Researcher: The binder covers a helical surface of Novel plant SNARE 13 isoform X4, from Pentapetalae, where hydrophobic side chains are bordered by charged ones.

The target sequence is: MATSLQMSPQVEQILGEIRDNFRFLANGFQRLDKIKDSNRQSKQLEELKDKMVECKRLIKEFDREIKDEEGKNPPEVNKQLNDEKQSMIECAGSKARQGAAR

The starting minibinder is: NLEELQDRLREIVDSFEDILNSEDVEGAIETAEEAKEEAKEIKEEVKASGDGSQYAKGILIPADLILITIDPMLIYLKYKLKLQKKKKKNNN

Folding the sequences together gives this model.
Amino acid sequence: MATSLQMSPQVEQILGEIRDNFRFLANGFQRLDKIKDSNRQSKQLEELKDKMVECKRLIKEFDREIKDEEGKNPPEVNKQLNDEKQSMIECAGSKARQGAAR
Amino acid sequence: NLEELQDRLREIVDSFEDILNSEDVEGAIETAEEAKEEAKEIKEEVKASGDGSQYAKGILIPADLILITIDPMLIYLKYKLKLQKKKKKNNN
Repeated sequence: MATSLQMSPQVEQILGEIRDNFRFLANGFQRLDKIKDSNRQSKQLEELKDKMVECKRLIKEFDREIKDEEGKNPPEVNKQLNDEKQSMIECAGSKARQGAAR
Repeated sequence: NLEELQDRLREIVDSFEDILNSEDVEGAIETAEEAKEEAKEIKEEVKASGDGSQYAKGILIPADLILITIDPMLIYLKYKLKLQKKKKKNNN
């Protein structure tokens, strides 16, 4: 029947937030290299730490939401959705890091 | 079996905040590197099982997230260590 299967809105939103957080981290470390004042370095580091704690929260929420999604779909659909998630995660992490290095 | 692997991954994620907040920064770096290797081992265990089910793939996804998150954690910890060494130098 329907071959246009979509990740749940909750899973898709969490992936977007994770991607945005990794971009923030990459950019933040780039800025950190340019800061010479120790107090400003510490403040920037604290912001980066807070973002990584947010990534922890998102990973835990993501794990919960993908399990909920898996319970609602047949196994072959879940396999396809999970392949897509994995591709998005690899791309987001790689692209964000590469973009920051530039 | 898969449930055990998922529990191991969750324990790694639960350790992230303690790693980031640790005053023993050199120890935290070592712990983060060990967590990275543990996540890789879990991925290899799933792949070696030959289990292509939705549940096996559901473990690989969180494992990948953990791996890409630990990299910036290590960068952060190395900067934190650098600042600690500056603080020690100023105390001399």

How does it sit?

Modeller: Its third helix lies along the hydrophobic stretch, while its first reaches target Lys49, Lys56 and Lys60. All structures and binding outcomes here are predicted from modelled interfaces, not measured. Each trial alters the binder and is compared with the baseline, the best design so far.

Researcher: The first trial is L65E/L83P. Leu65 rests on target Ile18, Ile59, Phe62 and Ile89, and Leu83 on target Gln41, Ser42 and Leu45.

Modeller: Predicted affinity falls sharply. The binder docks differently, with Glu65 pairing with target Arg19 and Arg23, and Pro83 making no lasting contact. A charge probably suits the hydrophobic site poorly, and proline may disturb the helix.

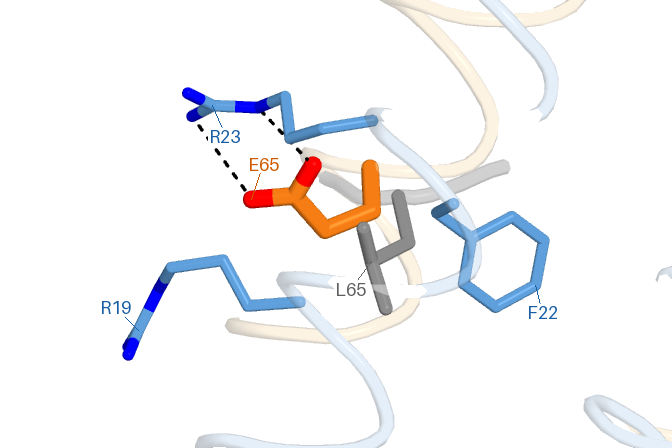
L65E near target Arg19, Phe22 and Arg23, with the old binder overlaid on the new pose, the old side chain gray, the new orange and target residues blue. Only one of the repeated predictions is pictured each time, with dashes for its possible hydrogen bonds; some don't hold up in repeat predictions, and the text doesn't count them.

Researcher: What about Q54T/I68V? Gln54 hydrogen-bonds to target Asn78, and Ile68 lies against target Phe22.

Modeller: The pair is predicted to bind much worse. The binder shifts, Thr54 meets target Gln6 and Met7, and Val68 only grazes target Ala26. Shortening residue 68 may remove useful packing, though neither swap is isolated.

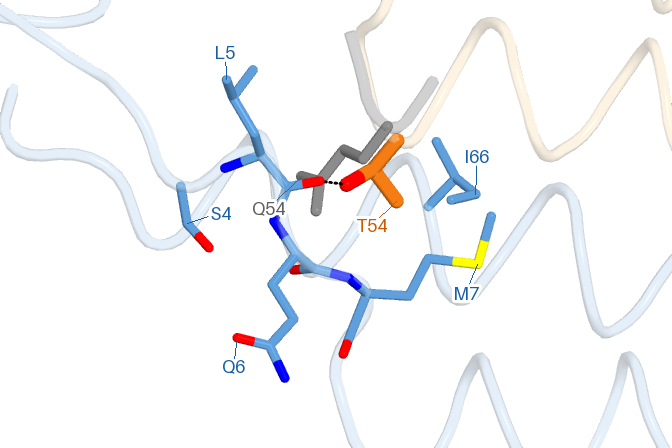
Q54T near target Gln6, Met7 and Ile66, with the old binder overlaid on the new pose.

Researcher: Next is I75E/K86Q. Ile75 touches target Phe29, and Lys86 just brushes target Ser38.

Modeller: This version is far less likely to bind, by the model. The pose changes, and neither new residue holds a contact. An acid beside the target's Phe29 ring may be unfavorable.

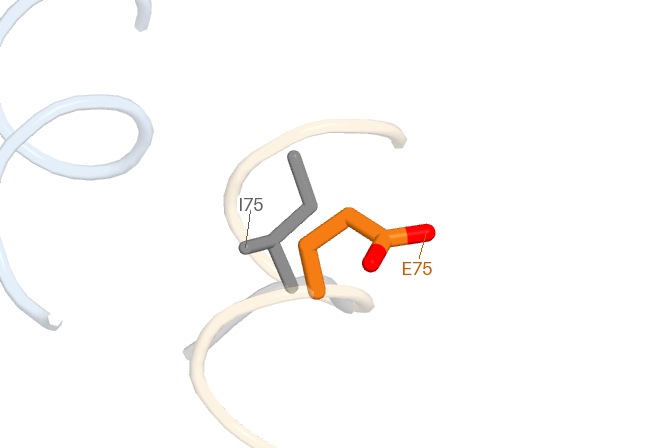
I75E, with the old binder overlaid on the new pose and no target residue close enough to draw.

Researcher: And I75V/Y79F? Besides the Ile75 contact with target Phe29, Tyr79 meets target Phe29, Leu32 and Leu45 and hydrogen-bonds to Asp33.

Modeller: Predicted affinity hardly moves, so the starting design remains the baseline. Both new residues still touch target Phe29, and Val75 also reaches Ala100. Phe79 has no hydroxyl, suggesting that the hydrogen bond is dispensable.

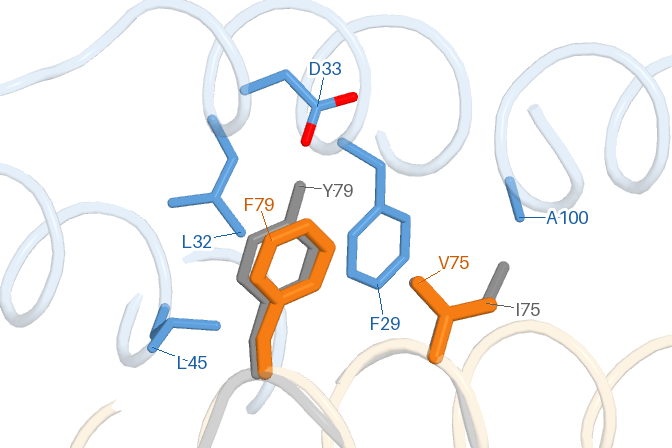
Y79F and I75V with target Phe29, Leu32, Asp33, Leu45 and Ala100.

Researcher: Then comes L60V/L83D. Leu60 only skims target Gln86, while Leu83 sits against target Gln41, Ser42 and Leu45.

Modeller: The modelled interface deteriorates badly, and no reliable placement emerges. Aspartate would be a poor partner for target Leu45, but valine's weaker preference for helices could also contribute.

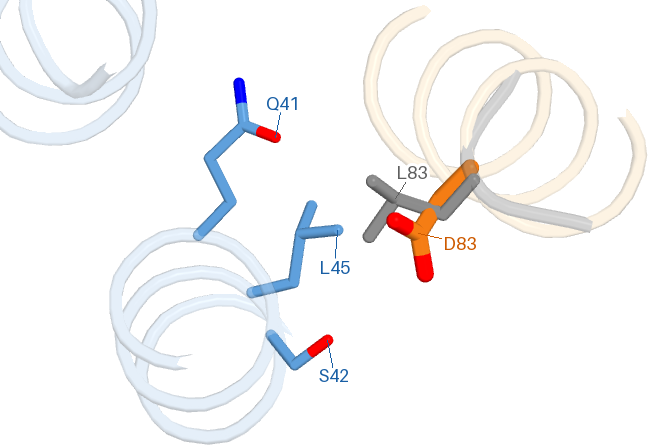
L83D laid onto the earlier pose, near target Gln41, Ser42 and Leu45.

Researcher: How does Q6R/P72F fare? Gln6 scarcely reaches target Lys67, and Pro72 contacts target Leu25 and Phe29.

Modeller: It is predicted to bind better and becomes the baseline. Arg6 forms a salt bridge with target Asp63 and a hydrogen bond to its backbone. Phe72 spreads across target Phe22, Leu25, Ala26, Phe29, Met52 and Ala96. Charge pairing, added packing or removing a proline from the helix could each help.

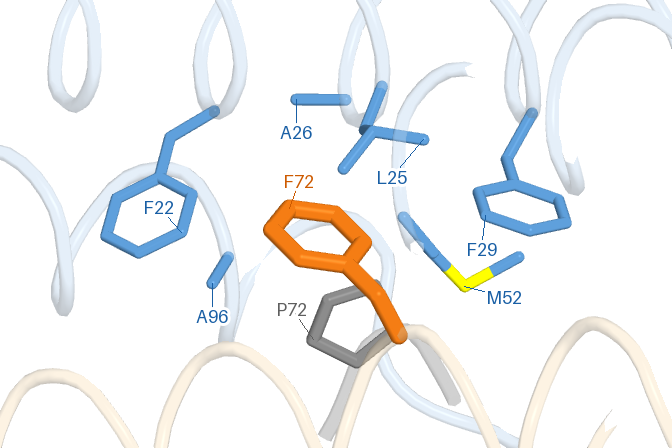
P72F among target Phe22, Leu25, Ala26, Phe29, Met52 and Ala96.

Researcher: Now I61L/D64Y. Ile61 lies on target Phe62, Asn82, Lys85 and Ile89, and Asp64 hydrogen-bonds to target Gln86.

Modeller: The model sees little difference, and the baseline stays. Leu61 keeps target Phe62 and reaches Ile66, Asn78 and Leu81, while Tyr64 leans on target Asn82. One hydrophobic contact seems to substitute for another.

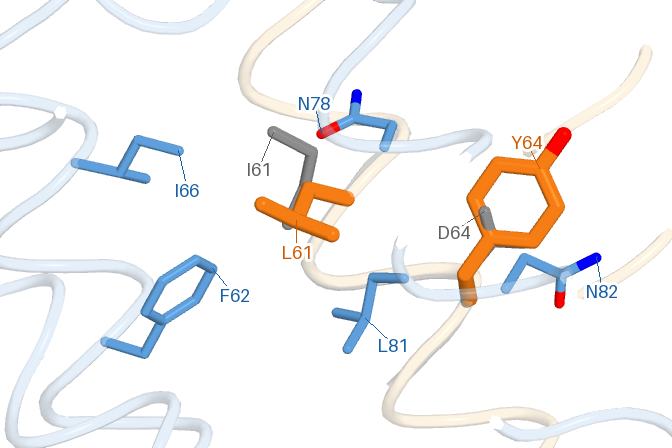
I61L and D64Y near target Phe62, Ile66, Asn78, Leu81 and Asn82, with the old binder overlaid on the new pose.

Researcher: What happens with Q54F/Y76K? Gln54 sits by target Pro75 and Asn78, and Tyr76 against target Phe29, Leu45, Lys49 and Met52.

Modeller: These swaps are expected to hurt greatly. The binder shifts, Phe54 finds no steady partner, and Lys76 loses target Leu45. Trading a broad ring for a positive charge beside target Lys49 is a plausible cause.

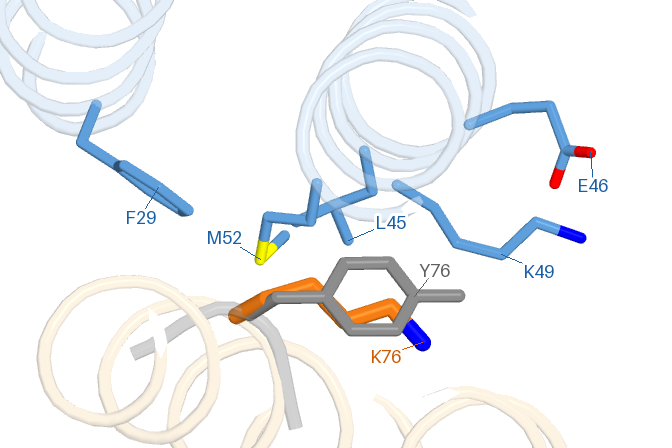
Y76K with target Phe29, Leu45, Glu46, Lys49 and Met52.

Researcher: Consider E3Y/I68F. Glu3 has a salt bridge with target Lys67, and Ile68 touches target Phe22, Ile89 and Gly93.

Modeller: Predicted affinity falls, so both are dropped. Tyr3 makes no stable contact, and Phe68 retains only target Phe22. The salt bridge also vanished with I61L/D64Y at no evident cost, so poor fit at 68 seems the likelier explanation.

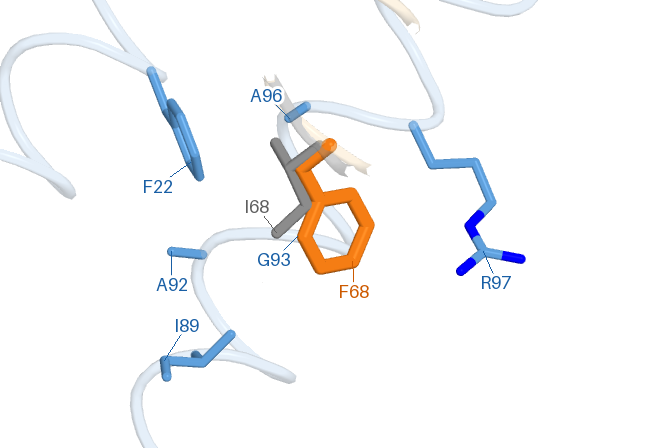
I68F near target Phe22, Ile89, Ala92, Gly93, Ala96 and Arg97.

Researcher: And L60M/F72V? Leu60 is marginally in touch with target Gln86, while Phe72 covers the patch around target Phe22, Leu25, Phe29 and Met52.

Modeller: The design is about as likely to bind, by the model, and the baseline is kept. Met60 has no regular contact, and Val72 still meets target Leu25, Phe29 and Met52. The ring thus looks optional, and the earlier gain may owe more to Arg6 or to losing proline.

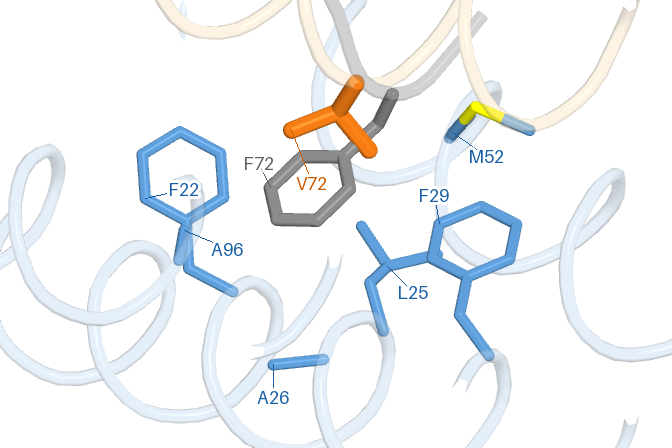
F72V among target Phe22, Leu25, Ala26, Phe29, Met52 and Ala96.

Researcher: Next, Q54F/L65F. Gln54 borders target Pro75 and Asn78, and Leu65 nestles among target Ile18, Phe22, Ile59, Phe62 and Ile89.

Modeller: The modelled interface is about as good, so neither is adopted. Phe65 keeps most of those partners and adds target Leu15, so the site apparently accepts a larger hydrophobic group. Phe54 reaches target Ile66, Glu70 and Asn73. Its tolerance here points toward Y76K as the trouble in Q54F/Y76K.

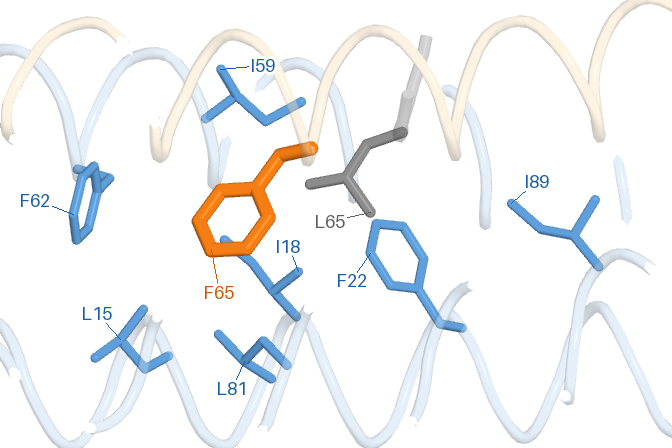
L65F among target Leu15, Ile18, Phe22, Ile59, Phe62, Leu81 and Ile89.

Researcher: What of T69Y/K80F? Thr69 lightly touches target Phe22, Met52, Cys55 and Ile59, and Lys80 grazes target Leu45.

Modeller: Predicted binding is essentially unchanged, as is the baseline. Tyr69 lies against target Met52, Cys55, Lys56 and Ile59 and hydrogen-bonds to the Met52 backbone, while Phe80 stays peripheral. The binder's Phe72 loses target Met52, which may offset those gains.

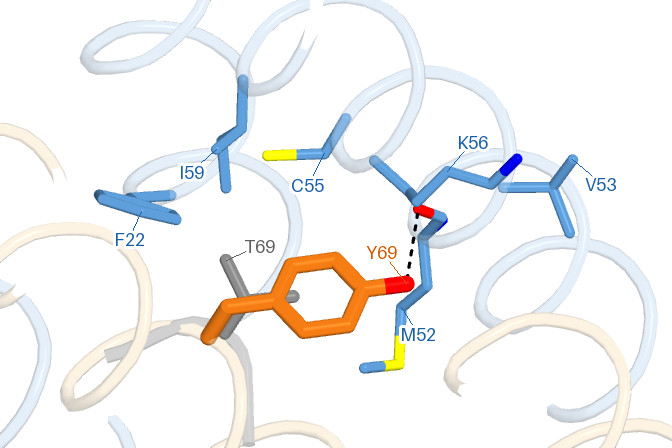
T69Y with target Phe22, Met52, Val53, Cys55, Lys56 and Ile59.

Researcher: Take D64Y/Y76I. Asp64 contacts target Gln86 and Ile89, and Tyr76 spans target Phe29, Leu45, Lys49 and Met52.

Modeller: It is predicted to bind far worse, with no trustworthy pose. Since D64Y was tolerated alongside I61L, suspicion falls on residue 76. Hydrophobicity alone seems insufficient there, perhaps because isoleucine lacks the ring's reach.

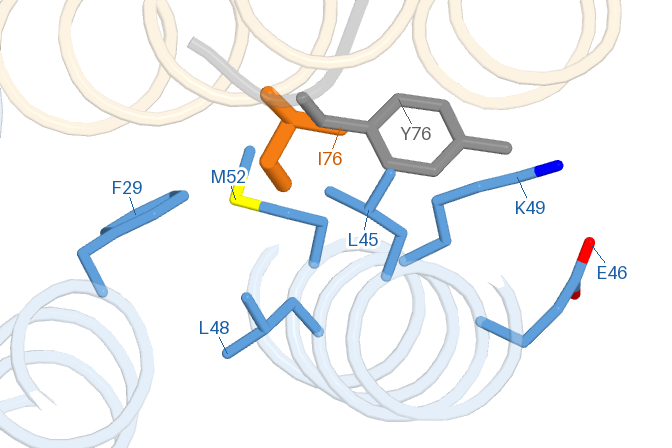
Y76I near target Phe29, Leu45, Glu46, Leu48, Lys49 and Met52.

Researcher: How about I61L/K78W? Ile61 meets target Phe62, Asn82, Lys85 and Ile89, and Lys78 has no consistent target contact.

Modeller: Predicted affinity stays level, and the baseline stands. Leu61 keeps those neighbors and adds target Ile66 and Gln86, again resembling isoleucine. Trp78 does not engage the target, so its bulk probably adds nothing.

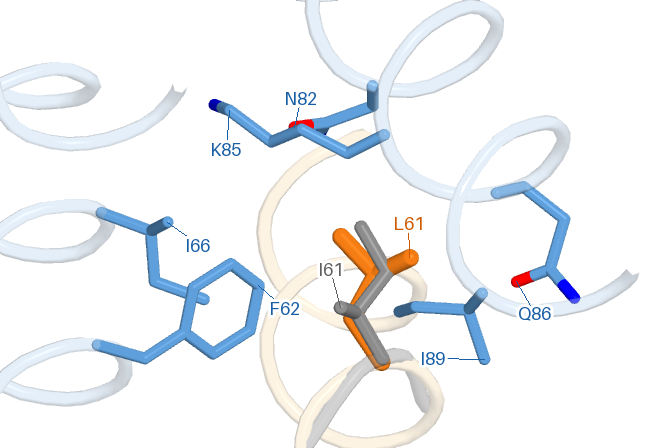
I61L with target Phe62, Ile66, Asn82, Lys85, Gln86 and Ile89.

Researcher: Now P62L/I75K. The binder's Pro62 touches target Asp63, and Ile75 touches target Phe29 and Ala100.

Modeller: The modelled interface improves, making this the baseline. Leu62 contacts target Phe62, Asp63 and Ile66, and the binder's Tyr55 also gains target Ile66. Lys75 still lies on target Phe29, presumably through its hydrocarbon stem. Replacing proline may steady the helix and add packing, though the swaps cannot be credited separately.

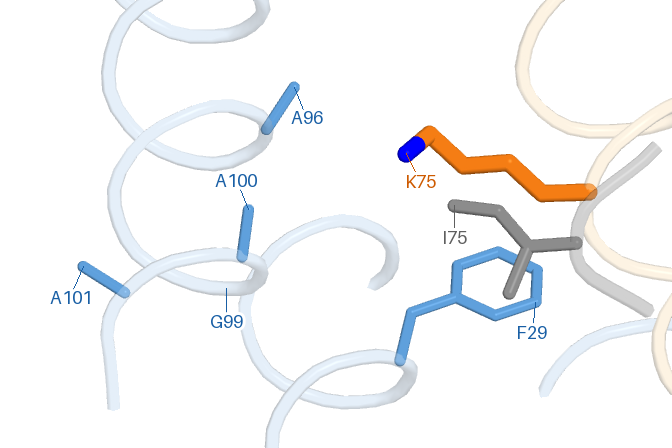
I75K near target Phe29, Ala96, Gly99, Ala100 and Ala101.

Researcher: And E17D/L20M? Glu17 touches target Val53 and pairs with Lys56, while Leu20 rests on target Lys49 and Met52.

Modeller: The swaps are expected neither to help nor to hurt, and are not kept. Asp17 preserves the salt bridge, and Met20 keeps leucine's partners while adding target Val53. Both retain the original chemistry, which likely explains the result.

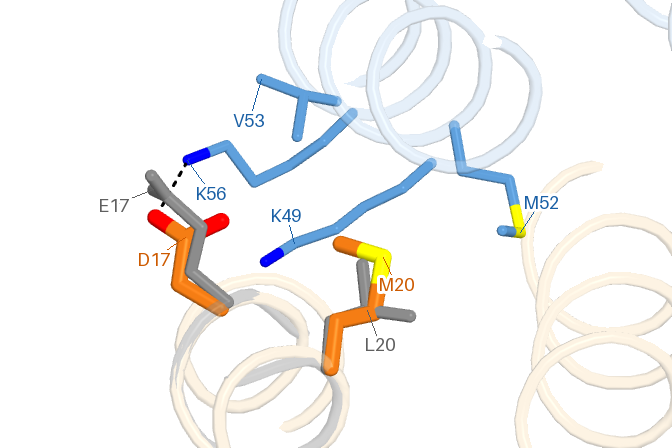
L20M and E17D with target Lys49, Met52, Val53 and Lys56, with the old binder overlaid on the new pose.

Researcher: Which design comes out best overall?

Modeller: The one carrying Q6R/P62L/P72F/I75K. It is predicted to bind far better than the start, with a confidently modelled interface.

Its sequence is: NLEELRDRLREIVDSFEDILNSEDVEGAIETAEEAKEEAKEIKEEVKASGDGSQYAKGILILADLILITIDFMLKYLKYKLKLQKKKKKNNN

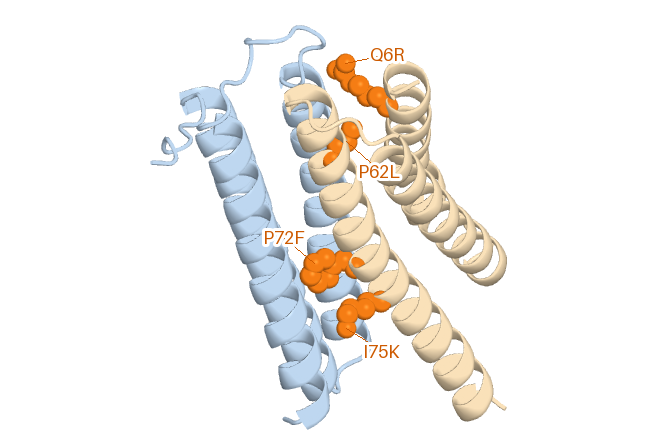
The final complex, with the target pale blue, the binder pale orange and side chains that differ from the start as orange spheres.

Researcher: So what does this target want from a binder?

Modeller: The predictions favor a hydrophobic face on the third helix, although paired swaps leave individual contributions uncertain. That means Ile or Leu at binder position 61, Leu at 62 and Leu or Phe at 65, around target Phe62. They favor Ile68 against target Phe22, and Phe or Val at 72 against target Leu25, Phe29 and Met52. Further along, they favor Tyr76, an aromatic at 79 and Leu83, around target Leu32 and Leu45.

On the first helix, the favored design pairs Arg6 and Arg10 with target Asp63, Asp14 with target Lys60, and an acid at 17 with target Lys56. The predictions argue against proline in the third helix, acids at 65, 75 or 83, resizing Ile68 and removing the Tyr76 ring. Extra bulk at peripheral positions such as 78 and 80 brings no predicted gain.